Designing a minibinder for a thioredoxin domain

The target is a thioredoxin domain-containing protein from the Bacteroidota/Chlorobiota group.

Target sequence: MKLYSIIIFCFLLSFSSCTNTKKKQSSVNELEDVSDIEISEVKKSRVPSYNFEELSRFLTKQNDTTYVINFWATWCKPCIAELPAFEKLNAEAASRKVKVLLVSLDFPEKVENQVIPFLDRNGIKSDVILLDDADANSWIPKVDSTWSGAIPATLIYKKNTRKFYEQSFNYEELKTEVETFNK

Starting binder sequence: ELMKIYRSKEEIRDVLKNADPDSDDYKDALAVVMSWYADKYGVDDINYDKPPEGFTEEDLDDILDDQ

Folding the sequences together gives this model.
Amino acid sequence: MKLYSIIIFCFLLSFSSCTNTKKKQSSVNELEDVSDIEISEVKKSRVPSYNFEELSRFLTKQNDTTYVINFWATWCKPCIAELPAFEKLNAEAASRKVKVLLVSLDFPEKVENQVIPFLDRNGIKSDVILLDDADANSWIPKVDSTWSGAIPATLIYKKNTRKFYEQSFNYEELKTEVETFNK
Amino acid sequence: ELMKIYRSKEEIRDVLKNADPDSDDYKDALAVVMSWYADKYGVDDINYDKPPEGFTEEDLDDILDDQ
């Protein structure tokens, strides 16, 4: 008994010495990690869903990035036809200081069996979210007071400068408009 | 070209049952339904402007109930 206790105690002392250096810690202060994206923690989805109040945080960023917010749906033929222009712009995002965000207006039930498969089939690389807010008469004018609620529609903004487009784009048209936001 | 946003299946059904088939509202609602038809039956080359030969009101109801 005593022999084992002495040997174990010596090992514990060495181990205790190492343990005291511990891991302190990394706890309470990690909460400061959530910075620009204070949205709910459902970030595992390939296409996260937001109501309009949550979406509105994407529409009001105050940095040097030009934001290109495109409203579309998988059932909207003219929306789909213009997506290559937005994908090409997104591929140039770093050099142009732009951020492309595709906002799907598909029904929320269609994310897994229609929206995500569409994105994969078409090699869509831009960030995509779903707007899940049934009160469209309320949120459409909050995006832009001139919007009739038809798609495709695009908001381009940088800080407090913005322009809203109820139209389709080809790449040259889209690039030209984005360039007006560079000074 | 622009398309109306539809936020309920009942709105789509009402348009397809009651609107003028030559109206923009009808054409837009039909394109939505044709997109869902293509997904449901695995059709790669769907005509969004015209239902397939033999498309019935029962087919429409099945598609809308599936959504």

All structures and binding outcomes here are computed predictions rather than measurements.

The first variant, S35Y, ranks about level with the starting design. Serine in the binder's second helix rests against the target's W75, whereas tyrosine only brushes it, so the larger ring appears to add no useful packing. The starting design remains the parent sequence, the best so far and the base for each new variant.

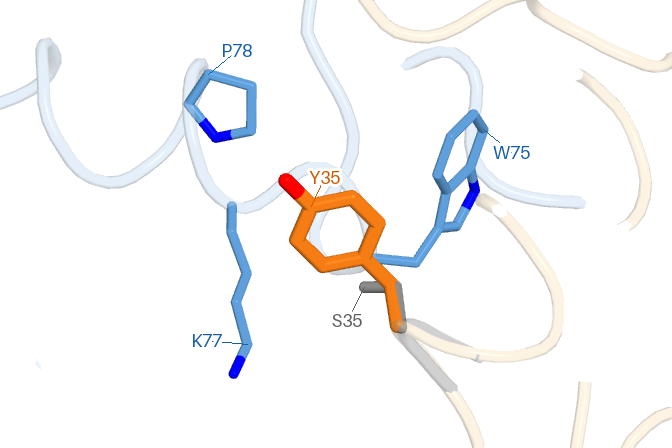
S35Y near the target's W75, K77 and P78, with the old side chain in gray, the new one in orange and target residues in blue. Only one of the repeated predictions is pictured each time, with dashes for its possible hydrogen bonds; some don't hold up in repeat predictions, and the text doesn't count them.

With R7F+V32I, the modelled interface deteriorates. In the parent, loop residue R7 lies against the target's A136, and V32 in the second helix meets the target's W75. Both replacements are more hydrophobic, yet the binder can no longer be placed reliably, and either could be responsible.

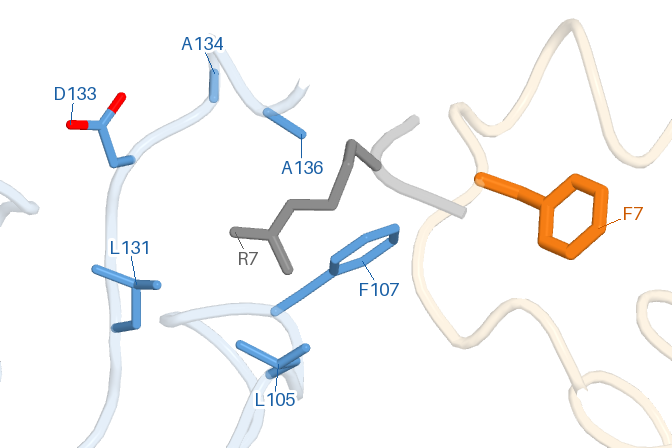
R7F near the target's L105, F107 and A136.

M3T+R7Y ranks lower, with no dependable binding position. In the parent's opening loop, M3 nestles against the target's W75, C76 and P78 and forms a backbone hydrogen bond with its I151. Short, branched threonine may not span that patch as methionine does, although replacing R7 beside the target's A136 could also matter.

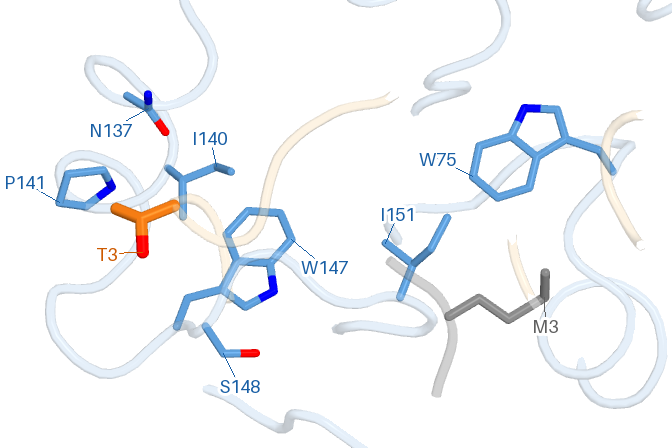
M3T with the target's W75, I140, W147 and I151.

Y6A+V32F also falls below the parent sequence. The binder's Y6, in the opening loop, only grazes the target's W75 and F107, while V32 sits against that same tryptophan. Phenylalanine might crowd a space that fits valine, but the variant's placement is too uncertain to tell, and it has lost the tyrosine ring too.

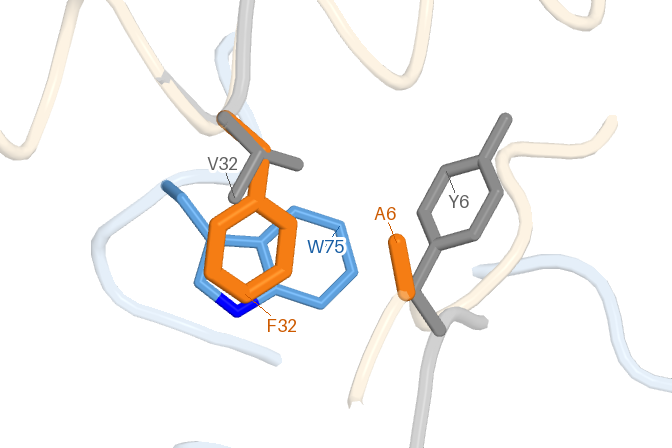
Y6A+V32F with the target's W75.

The modelled interface deteriorates under I5K+Y6I, and no clear binding arrangement emerges. The parent's I5 tucks among the target's L105, W147, G149 and I151. Burying a charged lysine in this largely nonpolar spot is probably costly, though its effect cannot be separated from that of losing Y6.

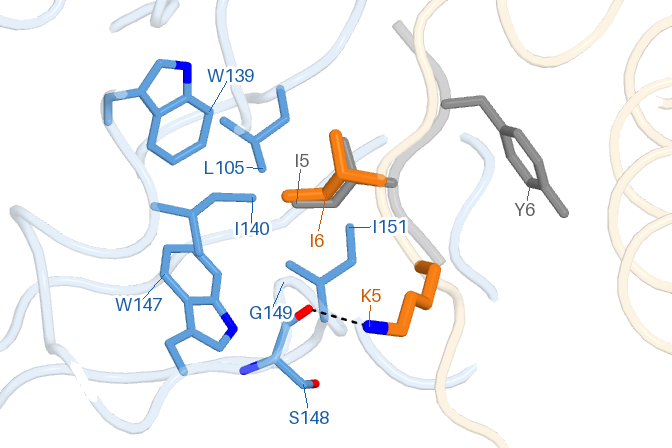
I5K+Y6I near the target's L105, W139, W147 and I151.

Y6A alone ranks lower and leaves the binder's position in doubt. The tyrosine's faint contacts with the target's W75 and F107 do not explain this. One possibility is that its ring helps hold the binder's opening loop in shape.

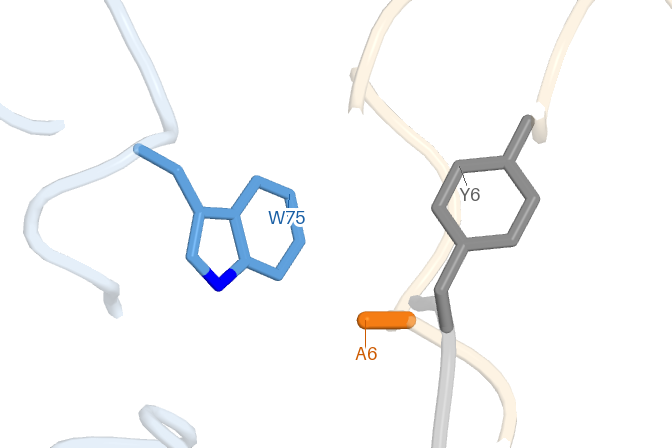
Y6A with the target's W75.

R7K+V32L ranks lower as well. Lysine keeps the positive charge of the residue facing the target's A136, and leucine keeps a hydrocarbon at the position facing its W75, yet the predicted complex becomes unreliable. Exact shape may therefore matter at one or both positions.

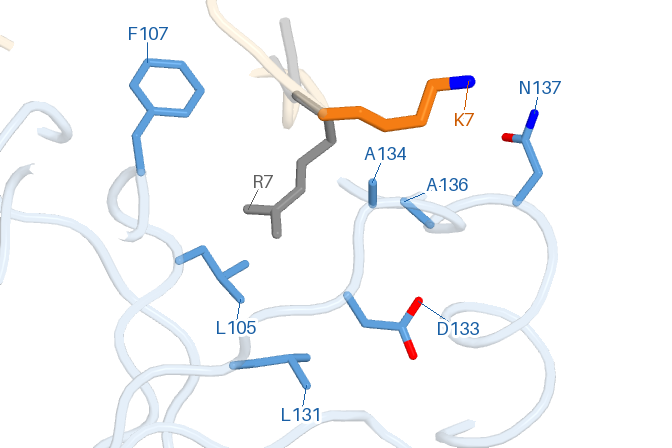
R7K near the target's F107, D133 and A136.

With L2E, the modelled interface deteriorates. The parent's L2, in the opening loop, leans on the target's A150 and E166, while the variant has no trustworthy fit. Glutamate gives up hydrophobic surface and would bring a negative charge close to E166, both plausible penalties.

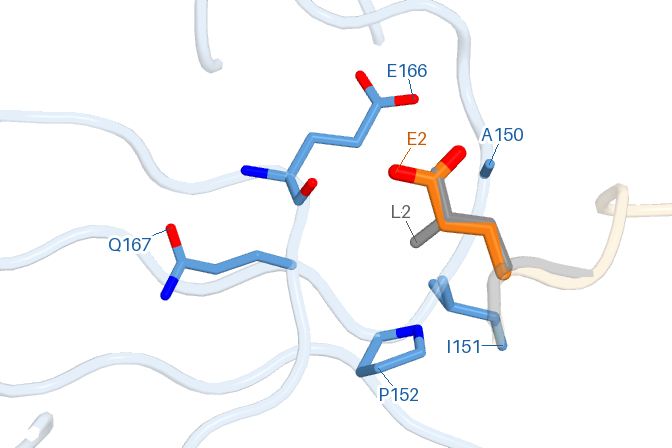
L2E near the target's A150, P152 and E166.

R7F+V32F ranks below the parent. Aromatic rings replace the side chains that meet the target's A136 and W75, and the prediction no longer settles on a binding position. Extra bulk or lost charge could be the cause, but the pair does not reveal which.

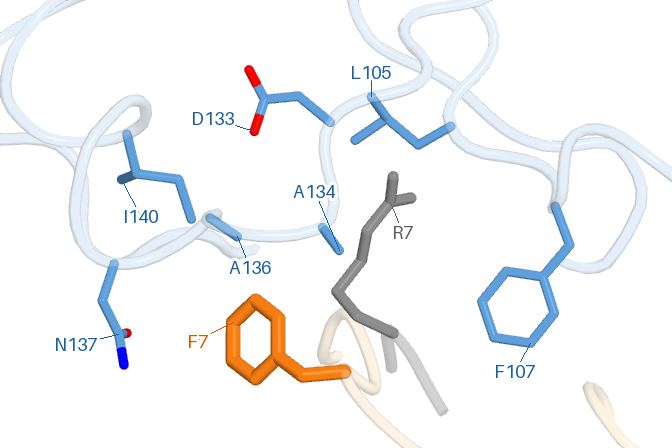
R7F with the target's L105, F107, A136 and I140.

D39K ranks lower, and its placement on the target is uncertain. Aspartate at this second-helix position makes only glancing contact with the target's Q114. Lysine is longer and reverses the charge, so repulsion from the target's nearby R121 is one possible explanation.

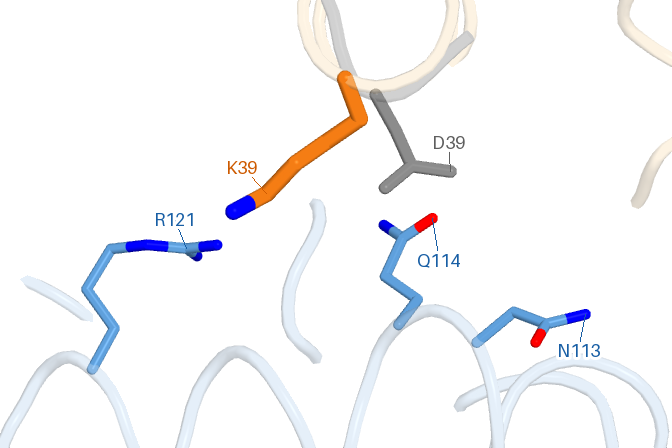
D39K near the target's N113, Q114 and R121.

A31G+Y48L leaves the ranking essentially unchanged and is not kept. Neither alanine nor glycine at position 31, in the second helix, touches the target consistently, and leucine gives up loop residue Y48's light contact with the target's K77. The binder's V32 and W36 also lose their packing against the target's W75 and F107, respectively, suggesting that those contacts are not indispensable.

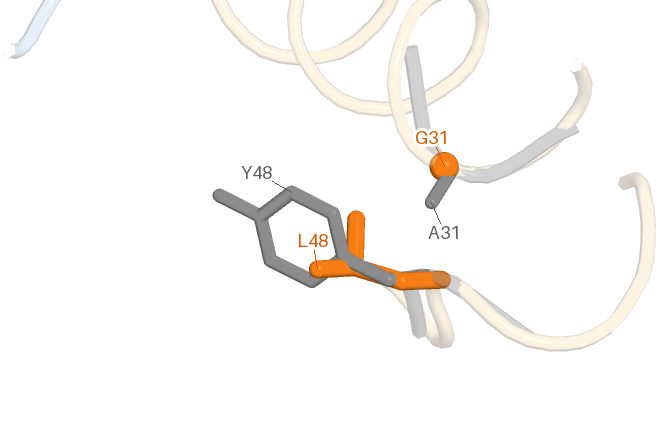
A31G+Y48L, with no target residue close enough to be drawn.

For K4M+V32T, the modelled interface deteriorates and the new contacts cannot be read reliably. In the parent, loop residue K4 skims the target's W75 and V32 presses against it. Threonine has valine's shape but adds a polar hydroxyl, which may suit the ring less well. The loss of lysine could equally contribute.

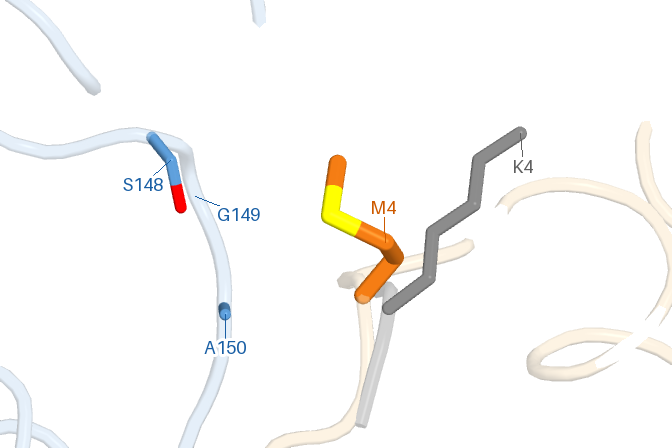
K4M near the target's S148, G149 and A150.

D39N ranks higher and becomes the parent sequence. Asparagine keeps aspartate's light touch on the target's Q114 and adds another on its T74, which hardly explains the gain. Since lysine fares worse here, a compact, neutral hydrogen-bonding group may suit this polar spot better than either charged residue.

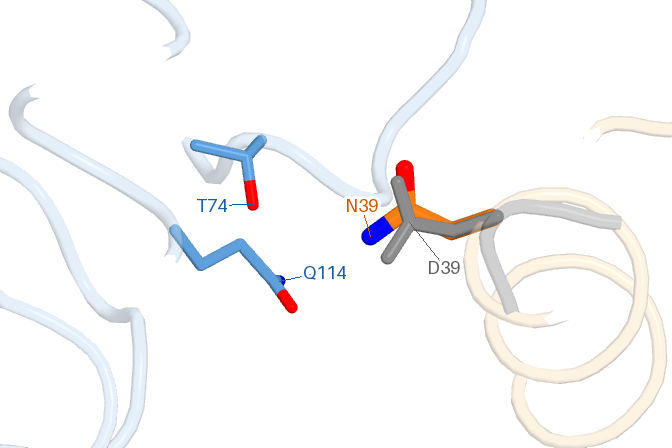
D39N beside the target's T74 and Q114.

E1I+W36E ranks lower than this new parent. At the binder's tip, E1 rests on the target's P78, while isoleucine only skims P78, P152 and S168. In the second helix, W36 trades packing against the target's W75 and F107 for a glutamate salt bridge to its K110.

Elsewhere, the binder's K9 gains a salt bridge to the target's E109, and I12 and N39 settle against the target's F107 and Q114. However, hydrogen bonds from the binder's S35 and D66 to the target's W75 and K110 disappear, as does binder Q67's contact with F107. The new charge pairs apparently do not repay the losses.

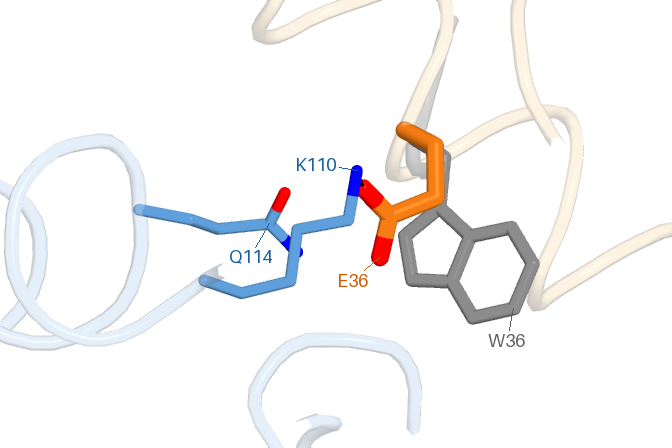
W36E beside the target's K110 and Q114.

E1F+I5H makes the modelled interface deteriorate. Phenylalanine preserves the contact with the target's P78, and the binder's L2 gains one with its partner's P152. Histidine keeps the backbone hydrogen bond to the target's G149 and lies against its L105 and W139, but lacks isoleucine's packing with W147, G149 and I151. A polar ring may fit this hydrophobic site poorly, though the change is not tested alone.

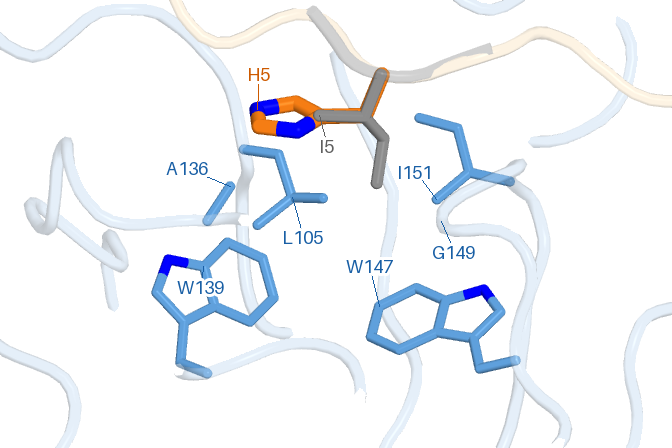
I5H among the target's L105, W139, W147, G149 and I151.

With E1Q+W36G, the modelled interface improves greatly, and both changes are kept. Glutamine still rests on the target's P78, while glycine gives up tryptophan's packing against the target's W75 and F107 and only grazes Q114.

The binder also shifts on the target. Its I5 gains contact with the target's W75 while losing both packing and a backbone hydrogen bond at G149. Its I12 reaches the target's F107, and its S35 moves a hydrogen bond from the target's W75 backbone to that of T74. Removing the bulky tryptophan may let the helices seat better, but neutralizing E1 could also help, so neither change earns the credit alone.

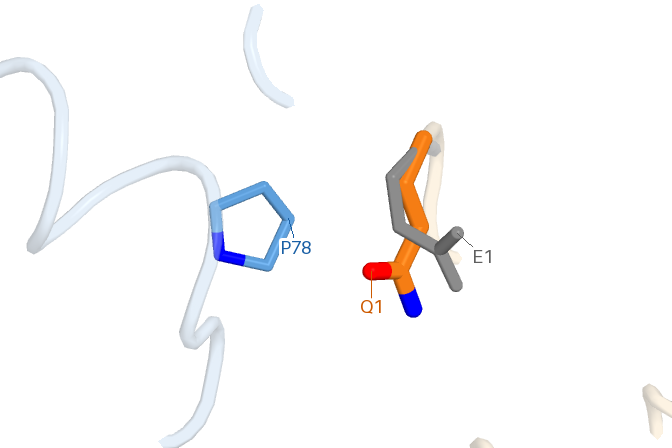
E1Q beside the target's P78.

The best design overall carries E1Q+W36G+D39N, ranks far above the start and has a confidently predicted interface.

Final sequence: QLMKIYRSKEEIRDVLKNADPDSDDYKDALAVVMSGYANKYGVDDINYDKPPEGFTEEDLDDILDDQ

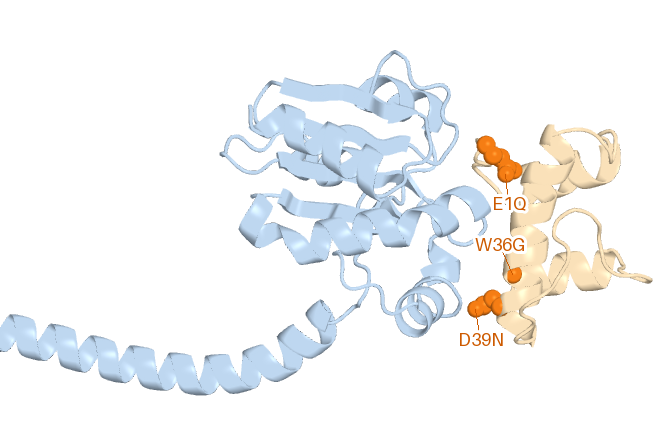
The final complex, with the target in pale blue, the binder in pale orange and the changes E1Q+W36G+D39N as orange spheres.

The predictions favor a binder whose opening loop lays hydrophobic side chains along this target. They keep leucine at position 2 against the target's A150 and E166, and methionine at 3 across its W75, C76 and P78, with a backbone hydrogen bond to I151. Isoleucine at 5 sits among the target's W75, L105, W139 and I151. Tyrosine at 6 is preferred to alanine despite little direct contact. The binder's R7 and V32 also seem worth keeping, although they are only ever changed as part of a pair.

Along the second helix, the predictions favor small or neutral polar residues: S35 hydrogen bonds to the target's T74 backbone and Q114, N39 bonds to its N113 backbone, and G36 is favored together with Q1 at the tip. In that arrangement, the binder's K9 and I12 cover the target's F107, and the binder's far end hydrogen bonds to the target's K110 and N113. The predictions argue against glutamate at binder position 2, lysine at 39 and, less certainly, charged or polar residues at 5. Larger rings and extra salt bridges are no guarantee of a better modelled interface.